Target, the CUB domain of zinc metalloproteinase nas-39 from Caenorhabditis elegans: CGGTLMQESGNLAIQHAGVCTWHIISPQGHTIFLNITGSTLSPPSSLCGKEEDNVITVRDGVSISSPVLDRICGGDSLFRTIASSGNRMLIQVRSSTPAASLPFATYYAIC

Starting nanobody, numbered sequentially along the chain: QVQLQESGGGLVQPGGSLRLSCAASGTGASLAAMGWYRQAPGKERELVASIFGGAKPNYAESVEGRFTISRDNVKNTLYLQMNSLKPEDTAMYYCRDFRPNSWGQGTQVTVSS

Structure prediction before any mutation:
């Protein structure tokens, strides 16, 4: 679930319960903008910021050690825009239920 | 440095309209990735609308269908057309450039009879 995305834009949708990971890689000189537009992933989580289901983690780079740009918990308002500093971004979603048919986010790589 | 200056706020009755402007100037000014945020008293600043390159604009659910973000690259100005205004839209509205990360000083919008 997830994958490596190299197009100028794309949609992110959850297809399976568990962990989905997207690596966005664009040409040098591009910045990645991620619009989180879906409703909440699931019922609210009381353990936001810990490794629990229904959390979205966005990192500035494609490594699990890259700086965290945002961490969005289940039940939070999801409408926001997150910008990378460079041409790479990692998005990880941990969800306890199979995801719906609609994407939760869209990204754009802009030079 | 990028400088952003908002204008066009004011007092308006429910159902009315306002058009906010954000003039961008300075070294590195660009309209490639822009947004409007608002902050009501006692609340956190929230994204209202954003626009990136040639992509379709992105709107908060609470304003979709009523607000329109647009830009004029000749005048280097970002706009927010606000129609069918409600008291809930009362807030300080801020223009943001996402690259480089810059904010305007804000313009007050008050919707009340």
């Amino acid at each position: 679930c997830g994958g490596t995305l190299m197009q100028e834009s794309g949609n992110l949708a959850i297809q399976h319960a568990g962990v989905c990971t997207w690596h966005i890689i664009s040409p040098q000189g591009h910045t990645i903008f991620l619009n989180i537009t879906g409703s909440t992933l699931s019922p609210p989580s009381s353990l936001c910021g810990k490794e629990e289901d229904n959390v979205i983690t966005v990192r500035d780079g494609v490594s699990i050690s890259s700086p965290v740009l945002d961490r969005i918990c289940g039940g939070d308002s999801l409408f926001r825009t997150i910008a990378s500093s460079g041409n790479r971004m990692l998005i990880q979603v941990r969800s306890s239920t199979p995801a719906a048919s609609l994407p939760f986010a869209t990204y754009y790589a802009i030079c | 440095q990028v400088q952003l200056q908002e204008s066009g706020g004011g007092l308006v009755q429910p159902g009315g309209s306002l058009r906010l402007s954000c003039a961008a100037s300075g070294t590195g000014a660009s309209l490639a990735a822009m947004g409007w945020y608002r902050q009501a008293p006692g609340k956190e600043r929230e994204l209202v609308a954003s626009i990136f390159g040639g992509a379709k604009p992105n709107y908060a659910e609470s304003v979709e269908g009523r607000f329109t973000i647009s830009r004029d690259n000749v005048k280097n100005t970002l706009y927010l057309q606000m129609n069918s205004l409600k008291p809930e839209d009362t807030a300080m509205y801020y223009c943001r450039d996402f690259r480089p990360n810059s904010w305007g000083q804000g313009t007050q919008v008050t919707v009340s009879s």

All structures and effects on binding described here are computed predictions rather than measurements.

## Candidate 1: F52W and Y59R

Judged against the starting design, F52W with Y59R confers diminished predicted binding. In the binder's CDR2, F52 lies against target F33, T81 and I110. Tryptophan keeps F33 and I110 and reaches target N35, Y107 and Y108, but gives up T81. Binder position 59 only grazes target F79 with either side chain. The wider reach of the indole brings no net benefit in this pair, though either change could carry the cost.

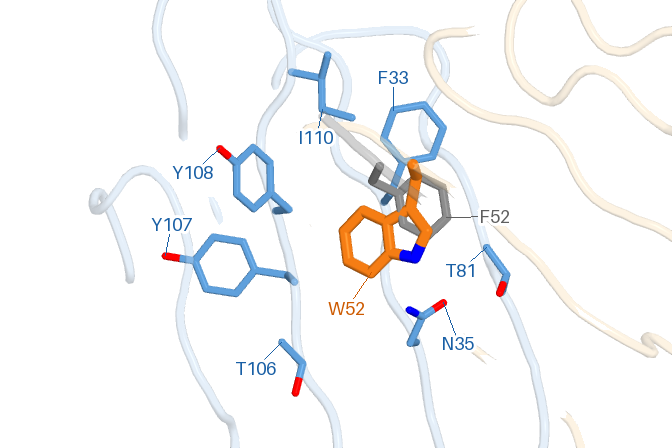
F52W is shown near target F33, N35, T81, Y108 and I110, with the old side chain gray, the new one orange and target residues blue. Dashes in these pictures mark polar contacts in a single prediction; the discussion ignores those that don't recur across predictions.

## Candidate 2: F98M and R99I

Variant F98M with R99I shows a large loss in predicted affinity. In the starting CDR3, F98 rests on target F33 and T81, while R99 hydrogen-bonds to target T31 and the backbone of I110 and C111. The variant cannot be placed reliably on the target. Removing an aromatic ring and a hydrogen-bond donor together plausibly leaves this loop with little grip.

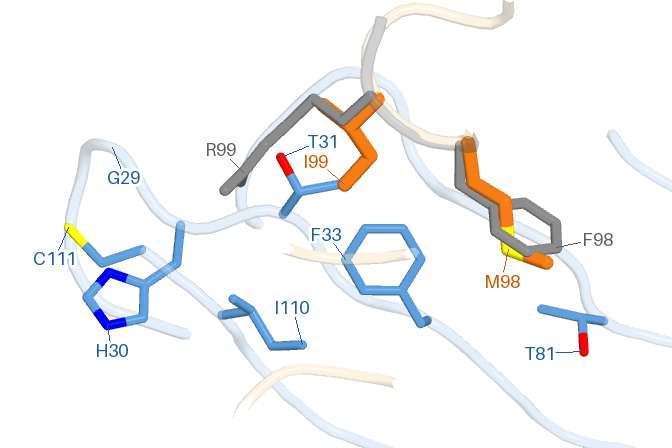
F98M and R99I are overlaid on the earlier pose, near target T31, F33, T81, I110 and C111.

## Candidate 3: F52K and Y59F

Should F52K and Y59F be adopted, the target is expected to be held far more weakly. No dependable bound arrangement emerges. Y59F removes only a hydroxyl from a residue at the fringe of the interface, whereas F52K puts a charge where a ring met the hydrophobic target residues F33 and I110. The lysine is therefore the likelier cause.

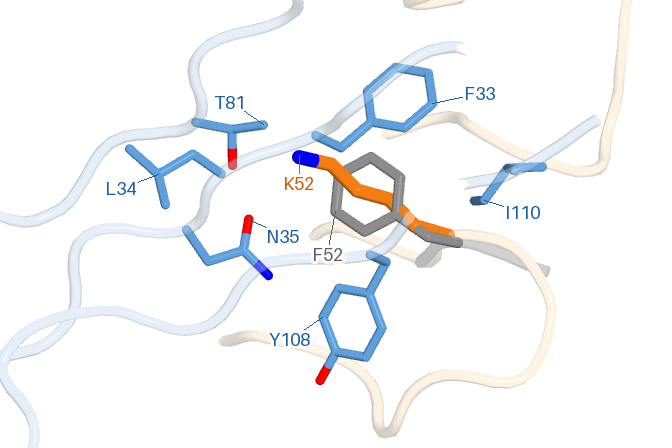
F52K is overlaid on the earlier pose, among target F33, N35, T81, Y108 and I110.

## Candidate 4: N58W and R99Q

With N58W and R99Q on the binder, predicted affinity decreases sharply relative to the running best. Binder N58, in CDR2, sits against target N35 and F79, where tryptophan may be too bulky. Glutamine at binder position 99 lacks the charge and reach of arginine. The variant's placement is uncertain, so both explanations rest on chemistry alone.

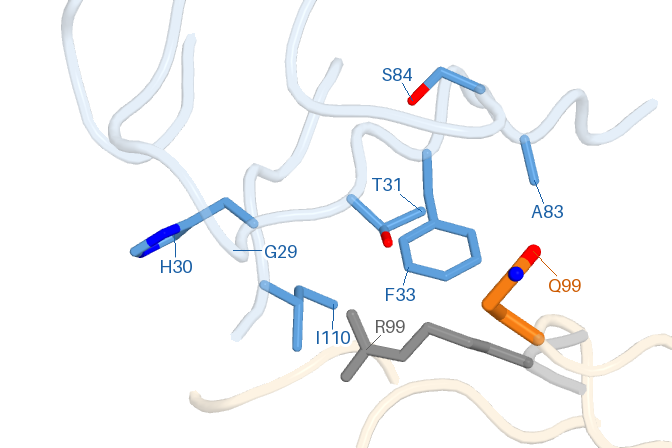
R99Q is shown with target T31, F33, A83, S84 and I110.

## Candidate 5: F52K and R99K

Judged against the running best, F52K with R99K confers greatly diminished predicted binding. The complex again has no trustworthy geometry. R99K preserves the positive charge near target T31, while F52K takes the ring away from target F33. A second large loss with F52K strengthens the suspicion that lysine suits this nonpolar patch poorly.

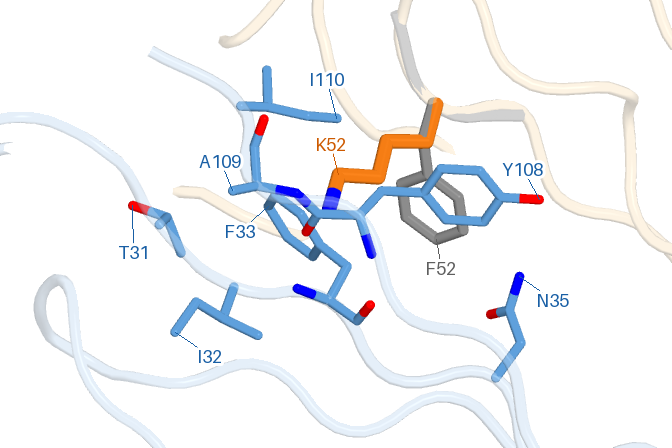
F52K is superimposed on the earlier pose, beside target F33, N35, Y108 and I110.

## Candidate 6: S50Y and Y59N

Variant S50Y with Y59N gives a large loss in computed affinity. Both original CDR2 residues make only glancing contact, S50 with target N35 and T81, and Y59 with target F79. The new side chains cannot be located with confidence. One possibility is that a rigid tyrosine ring overfills the space around the small serine.

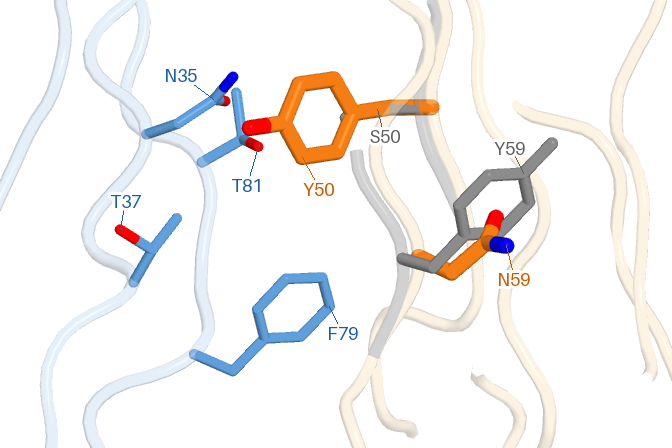
S50Y and Y59N are overlaid on the earlier pose, with target N35, T37, F79 and T81.

## Candidate 7: F52L and Y59G

Should F52L and Y59G be adopted, the target is predicted to be held much more weakly. There is no reliable pose from which to read new contacts. Leucine remains hydrophobic but offers target F33 no flat aromatic face, and glycine may loosen the binder's CDR2 backbone. The two effects cannot be separated.

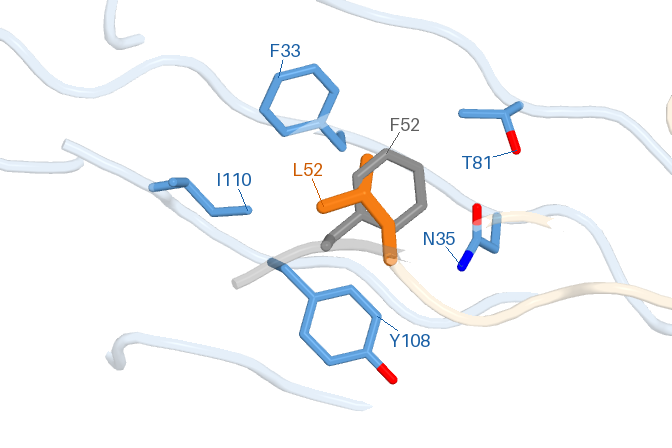
F52L is laid onto the earlier pose, near target F33, N35, T81, Y108 and I110.

## Candidate 8: F52I and F98G

With F52I and F98G on the binder, modelled affinity decreases relative to the running best. Isoleucine keeps target F33 and I110 and trades T81 for Y108. Glycine, replacing the ring that covered target F33 and T81, only brushes F33 and A83. Binder N58 also slips off target N35. Thinner coverage of target F33 and T81 is a reasonable explanation.

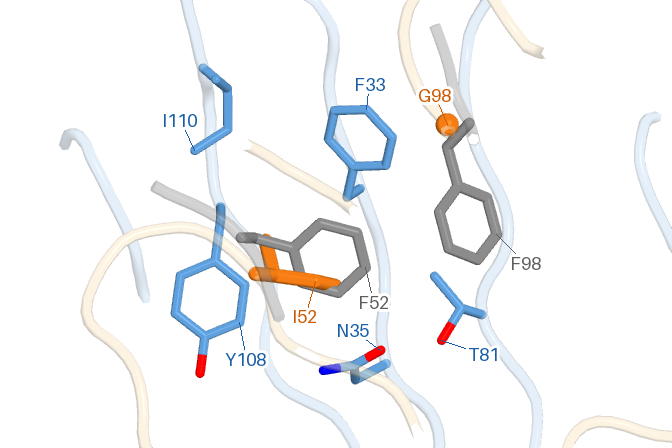
F52I and F98G are shown with target F33, N35, T81, Y108 and I110.

## Candidate 9: G53S and F98N

Judged against the running best, G53S with F98N confers diminished predicted binding. Binder position 53, in CDR2, skims target I110 before and after. Asparagine at binder position 98 retains target F33 but loses T81. Binder F52 picks up target Y108 and binder R99 picks up target F33, which apparently does not offset trading a ring for a small polar group. The starting design remains the running best.

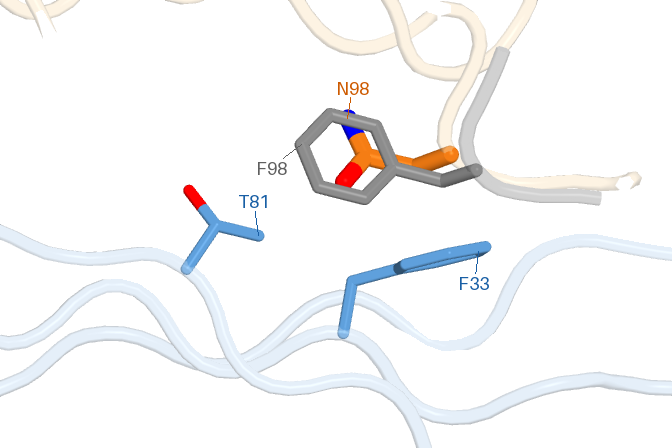
F98N is shown beside target F33 and T81.

## Candidate 10: A32K and G54D

Variant A32K with G54D shows a gain in predicted affinity. In CDR1, A32 scarcely reaches target I110, whereas lysine lies along it and hydrogen-bonds to the backbone of target C111. A long aliphatic stem ending in a donor is well suited to both roles. Binder position 54, in CDR2, has no lasting target contact in either form.

Elsewhere, binder F52 gains packing and binder N58 a hydrogen bond with target Y108, and binder R99 settles against target F33. The contacts point to the lysine, but an indirect contribution from G54D cannot be excluded. Both changes are carried forward.

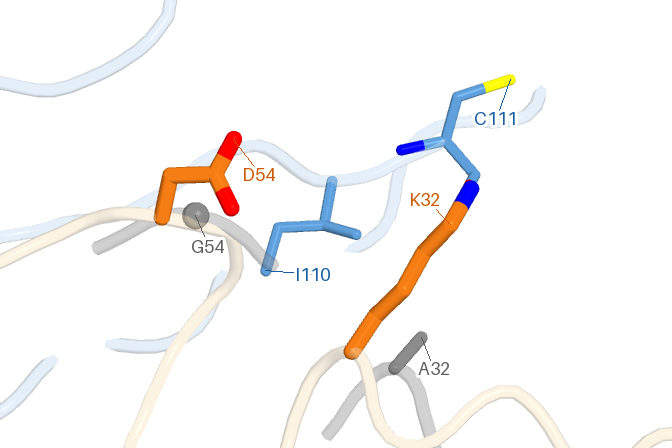
A32K and G54D are shown with target I110 and C111.

## Candidate 11: S50Q and G53V

Should S50Q and G53V be adopted, the target is expected to be held about equally tightly. Glutamine replaces the serine's faint contacts with hydrogen bonds to target N35 and T81 and packing against N35 and F79. Valine merely grazes target Y108 and I110. Binder F52, N58 and R99 add contacts, but in CDR1, K32 loses target I110 and C111, and A33 loses target F33. The gains and losses appear to cancel, and neither change is kept.

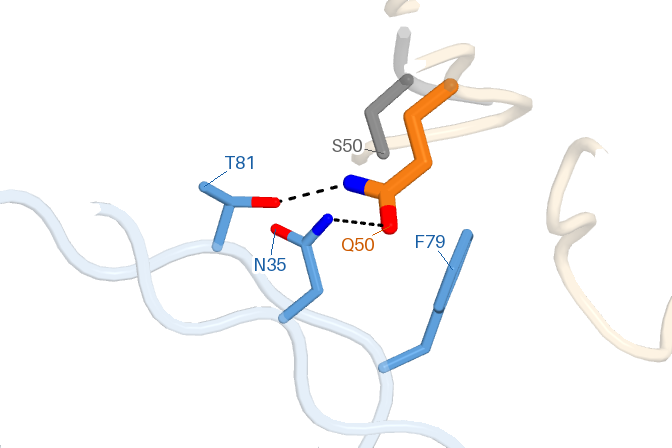
S50Q is shown among target N35, F79 and T81.

## Candidate 12: S50A and N58H

With S50A and N58H on the binder, predicted affinity increases relative to the running best. Histidine preserves the asparagine's hydrogen bonds to target N35 and Y108 and its packing against N35 and F79, and now also rests on Y108. A compact polar ring seems to suit this mix of amide and aromatic neighbours. Alanine makes only a light contact with target T81.

Binder F52 exchanges target I110 for N35, and binder R99 gains target S85 while releasing the backbone of I110 and C111. Neither change is tested alone, and both are carried forward.

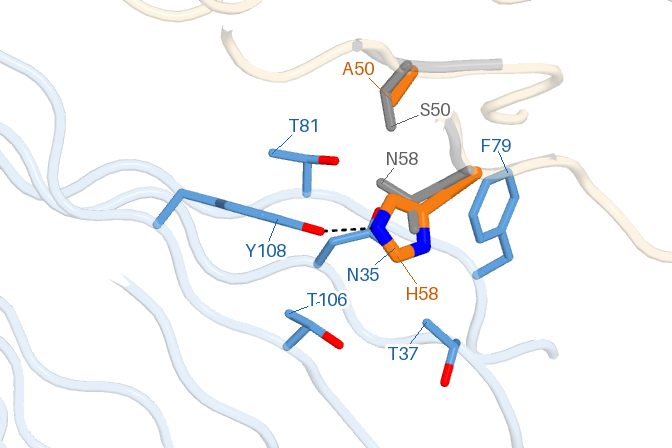
N58H and S50A are shown near target N35, F79, T81 and Y108.

## Candidate 13: Y59I and F98A

Judged against the running best, Y59I with F98A confers greatly diminished predicted binding. Alanine still meets target F33 but no longer T81, and isoleucine loses the tyrosine's marginal contact with target F79. Binder H58 shifts its packing from target N35 and F79 to T37, and framework residue L47 leaves target R80. A new hydrogen bond from binder R96 to the backbone of target T81 seems insufficient to repair this wider disturbance.

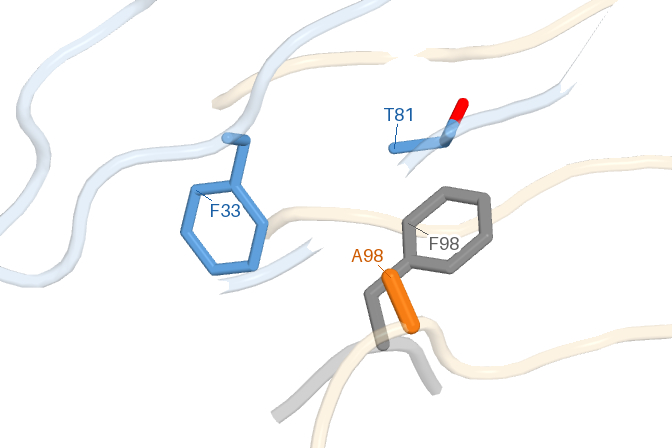
F98A is shown beside target F33 and T81.

## Candidate 14: K32V and F98S

Variant K32V with F98S gives a large loss in modelled affinity. No bound position is predicted with confidence. Valine cannot supply the lysine's hydrogen bond to target C111, and serine offers little surface to target F33 and T81, so CDR1 and CDR3 are probably weakened together.

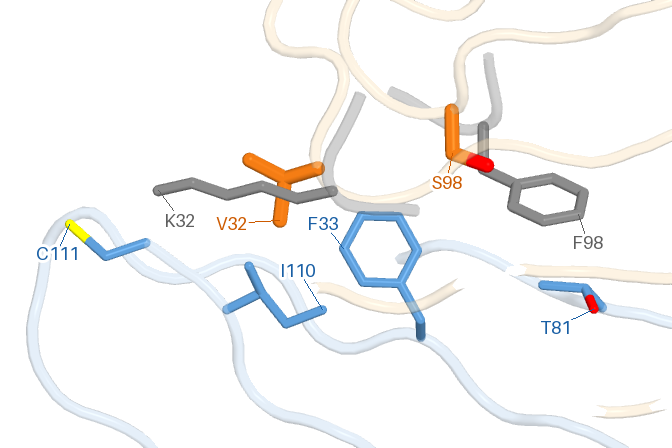
K32V and F98S are shown with target F33, T81, I110 and C111.

## Candidate 15: H58Y and Y59T

Should H58Y and Y59T be adopted, the target is predicted to be held far more weakly. The new tyrosine touches only target T37, forfeiting the histidine's network with N35, F79 and Y108, and threonine makes no steady contact. Binder framework residues L47 and A60 both lose target F79, and L47 also loses R80, although binder K32 and R99 add some packing. The larger ring may not fit, or Y59T may unsettle the adjoining segment.

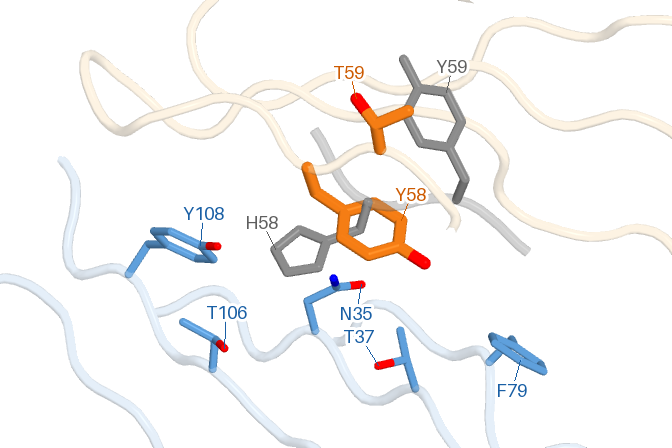
H58Y and Y59T are shown near target N35, T37, F79 and Y108.

## Candidate 16: Y59N and R99K

With Y59N and R99K on the binder, predicted affinity roughly matches the running best. Like arginine, lysine lies against target T31 and F33, and it hydrogen-bonds to T31 and the backbone of S85. Asparagine grazes target F79 as tyrosine does. This tolerance suggests that F52K and S50Y drive the losses of candidates 5 and 6, although those have a different background. Neither change is kept.

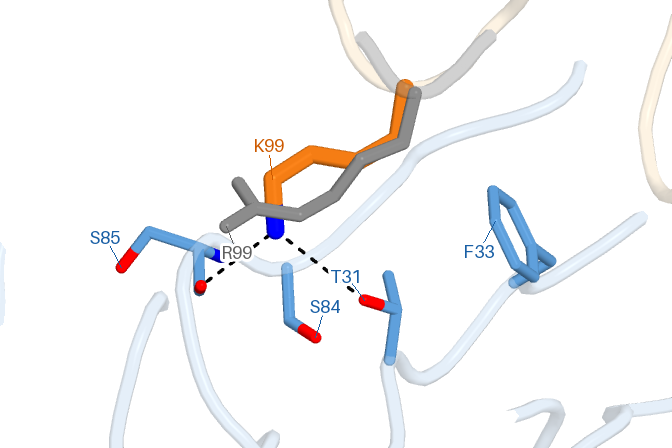
R99K is shown with target T31, F33, S84 and S85.

## The resulting design and what the target favors

The overall best is candidate 12, which carries A32K, S50A, G54D and N58H and is predicted to bind far better than the start, with a confidently modelled interface.

Final nanobody: QVQLQESGGGLVQPGGSLRLSCAASGTGASLKAMGWYRQAPGKERELVAAIFGDAKPHYAESVEGRFTISRDNVKNTLYLQMNSLKPEDTAMYYCRDFRPNSWGQGTQVTVSS

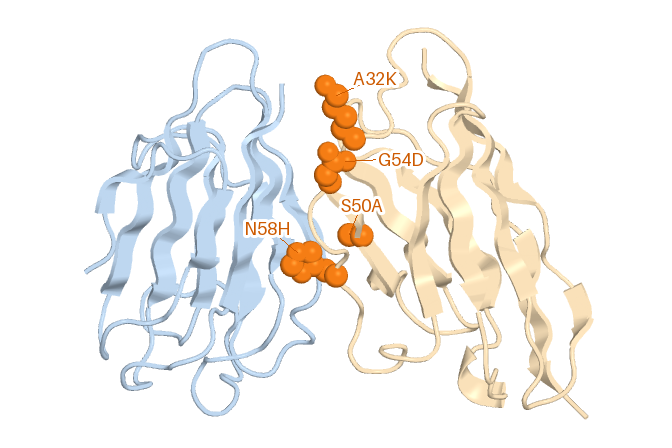
The whole final complex is shown with the target pale blue, the binder pale orange and the side chains that differ from the start as orange spheres.

The predictions favor phenylalanine at binder positions 52 and 98, both covering target F33 and T81. Every candidate that replaces either ring fares worse, though always alongside a second change. Around this core they favor a compact, hydrogen-bonding histidine at 58 for target N35, F79 and Y108, and a long donor such as lysine at 32 for target I110 and C111. Position 99 appears to suit a long cationic side chain, arginine or lysine, beside target T31 and S85. Binder A33, L47, A55 and A60 supply further nonpolar packing, but are never varied.

Binder position 50 accommodates alanine, serine or glutamine, and position 59 can tolerate asparagine. Within the limits of paired changes, the predictions argue against lysine at 52, small or polar residues at 98, and large aromatic rings at 50 or 58. Added contacts alone do not ensure a predicted gain, particularly when they come at the expense of existing ones.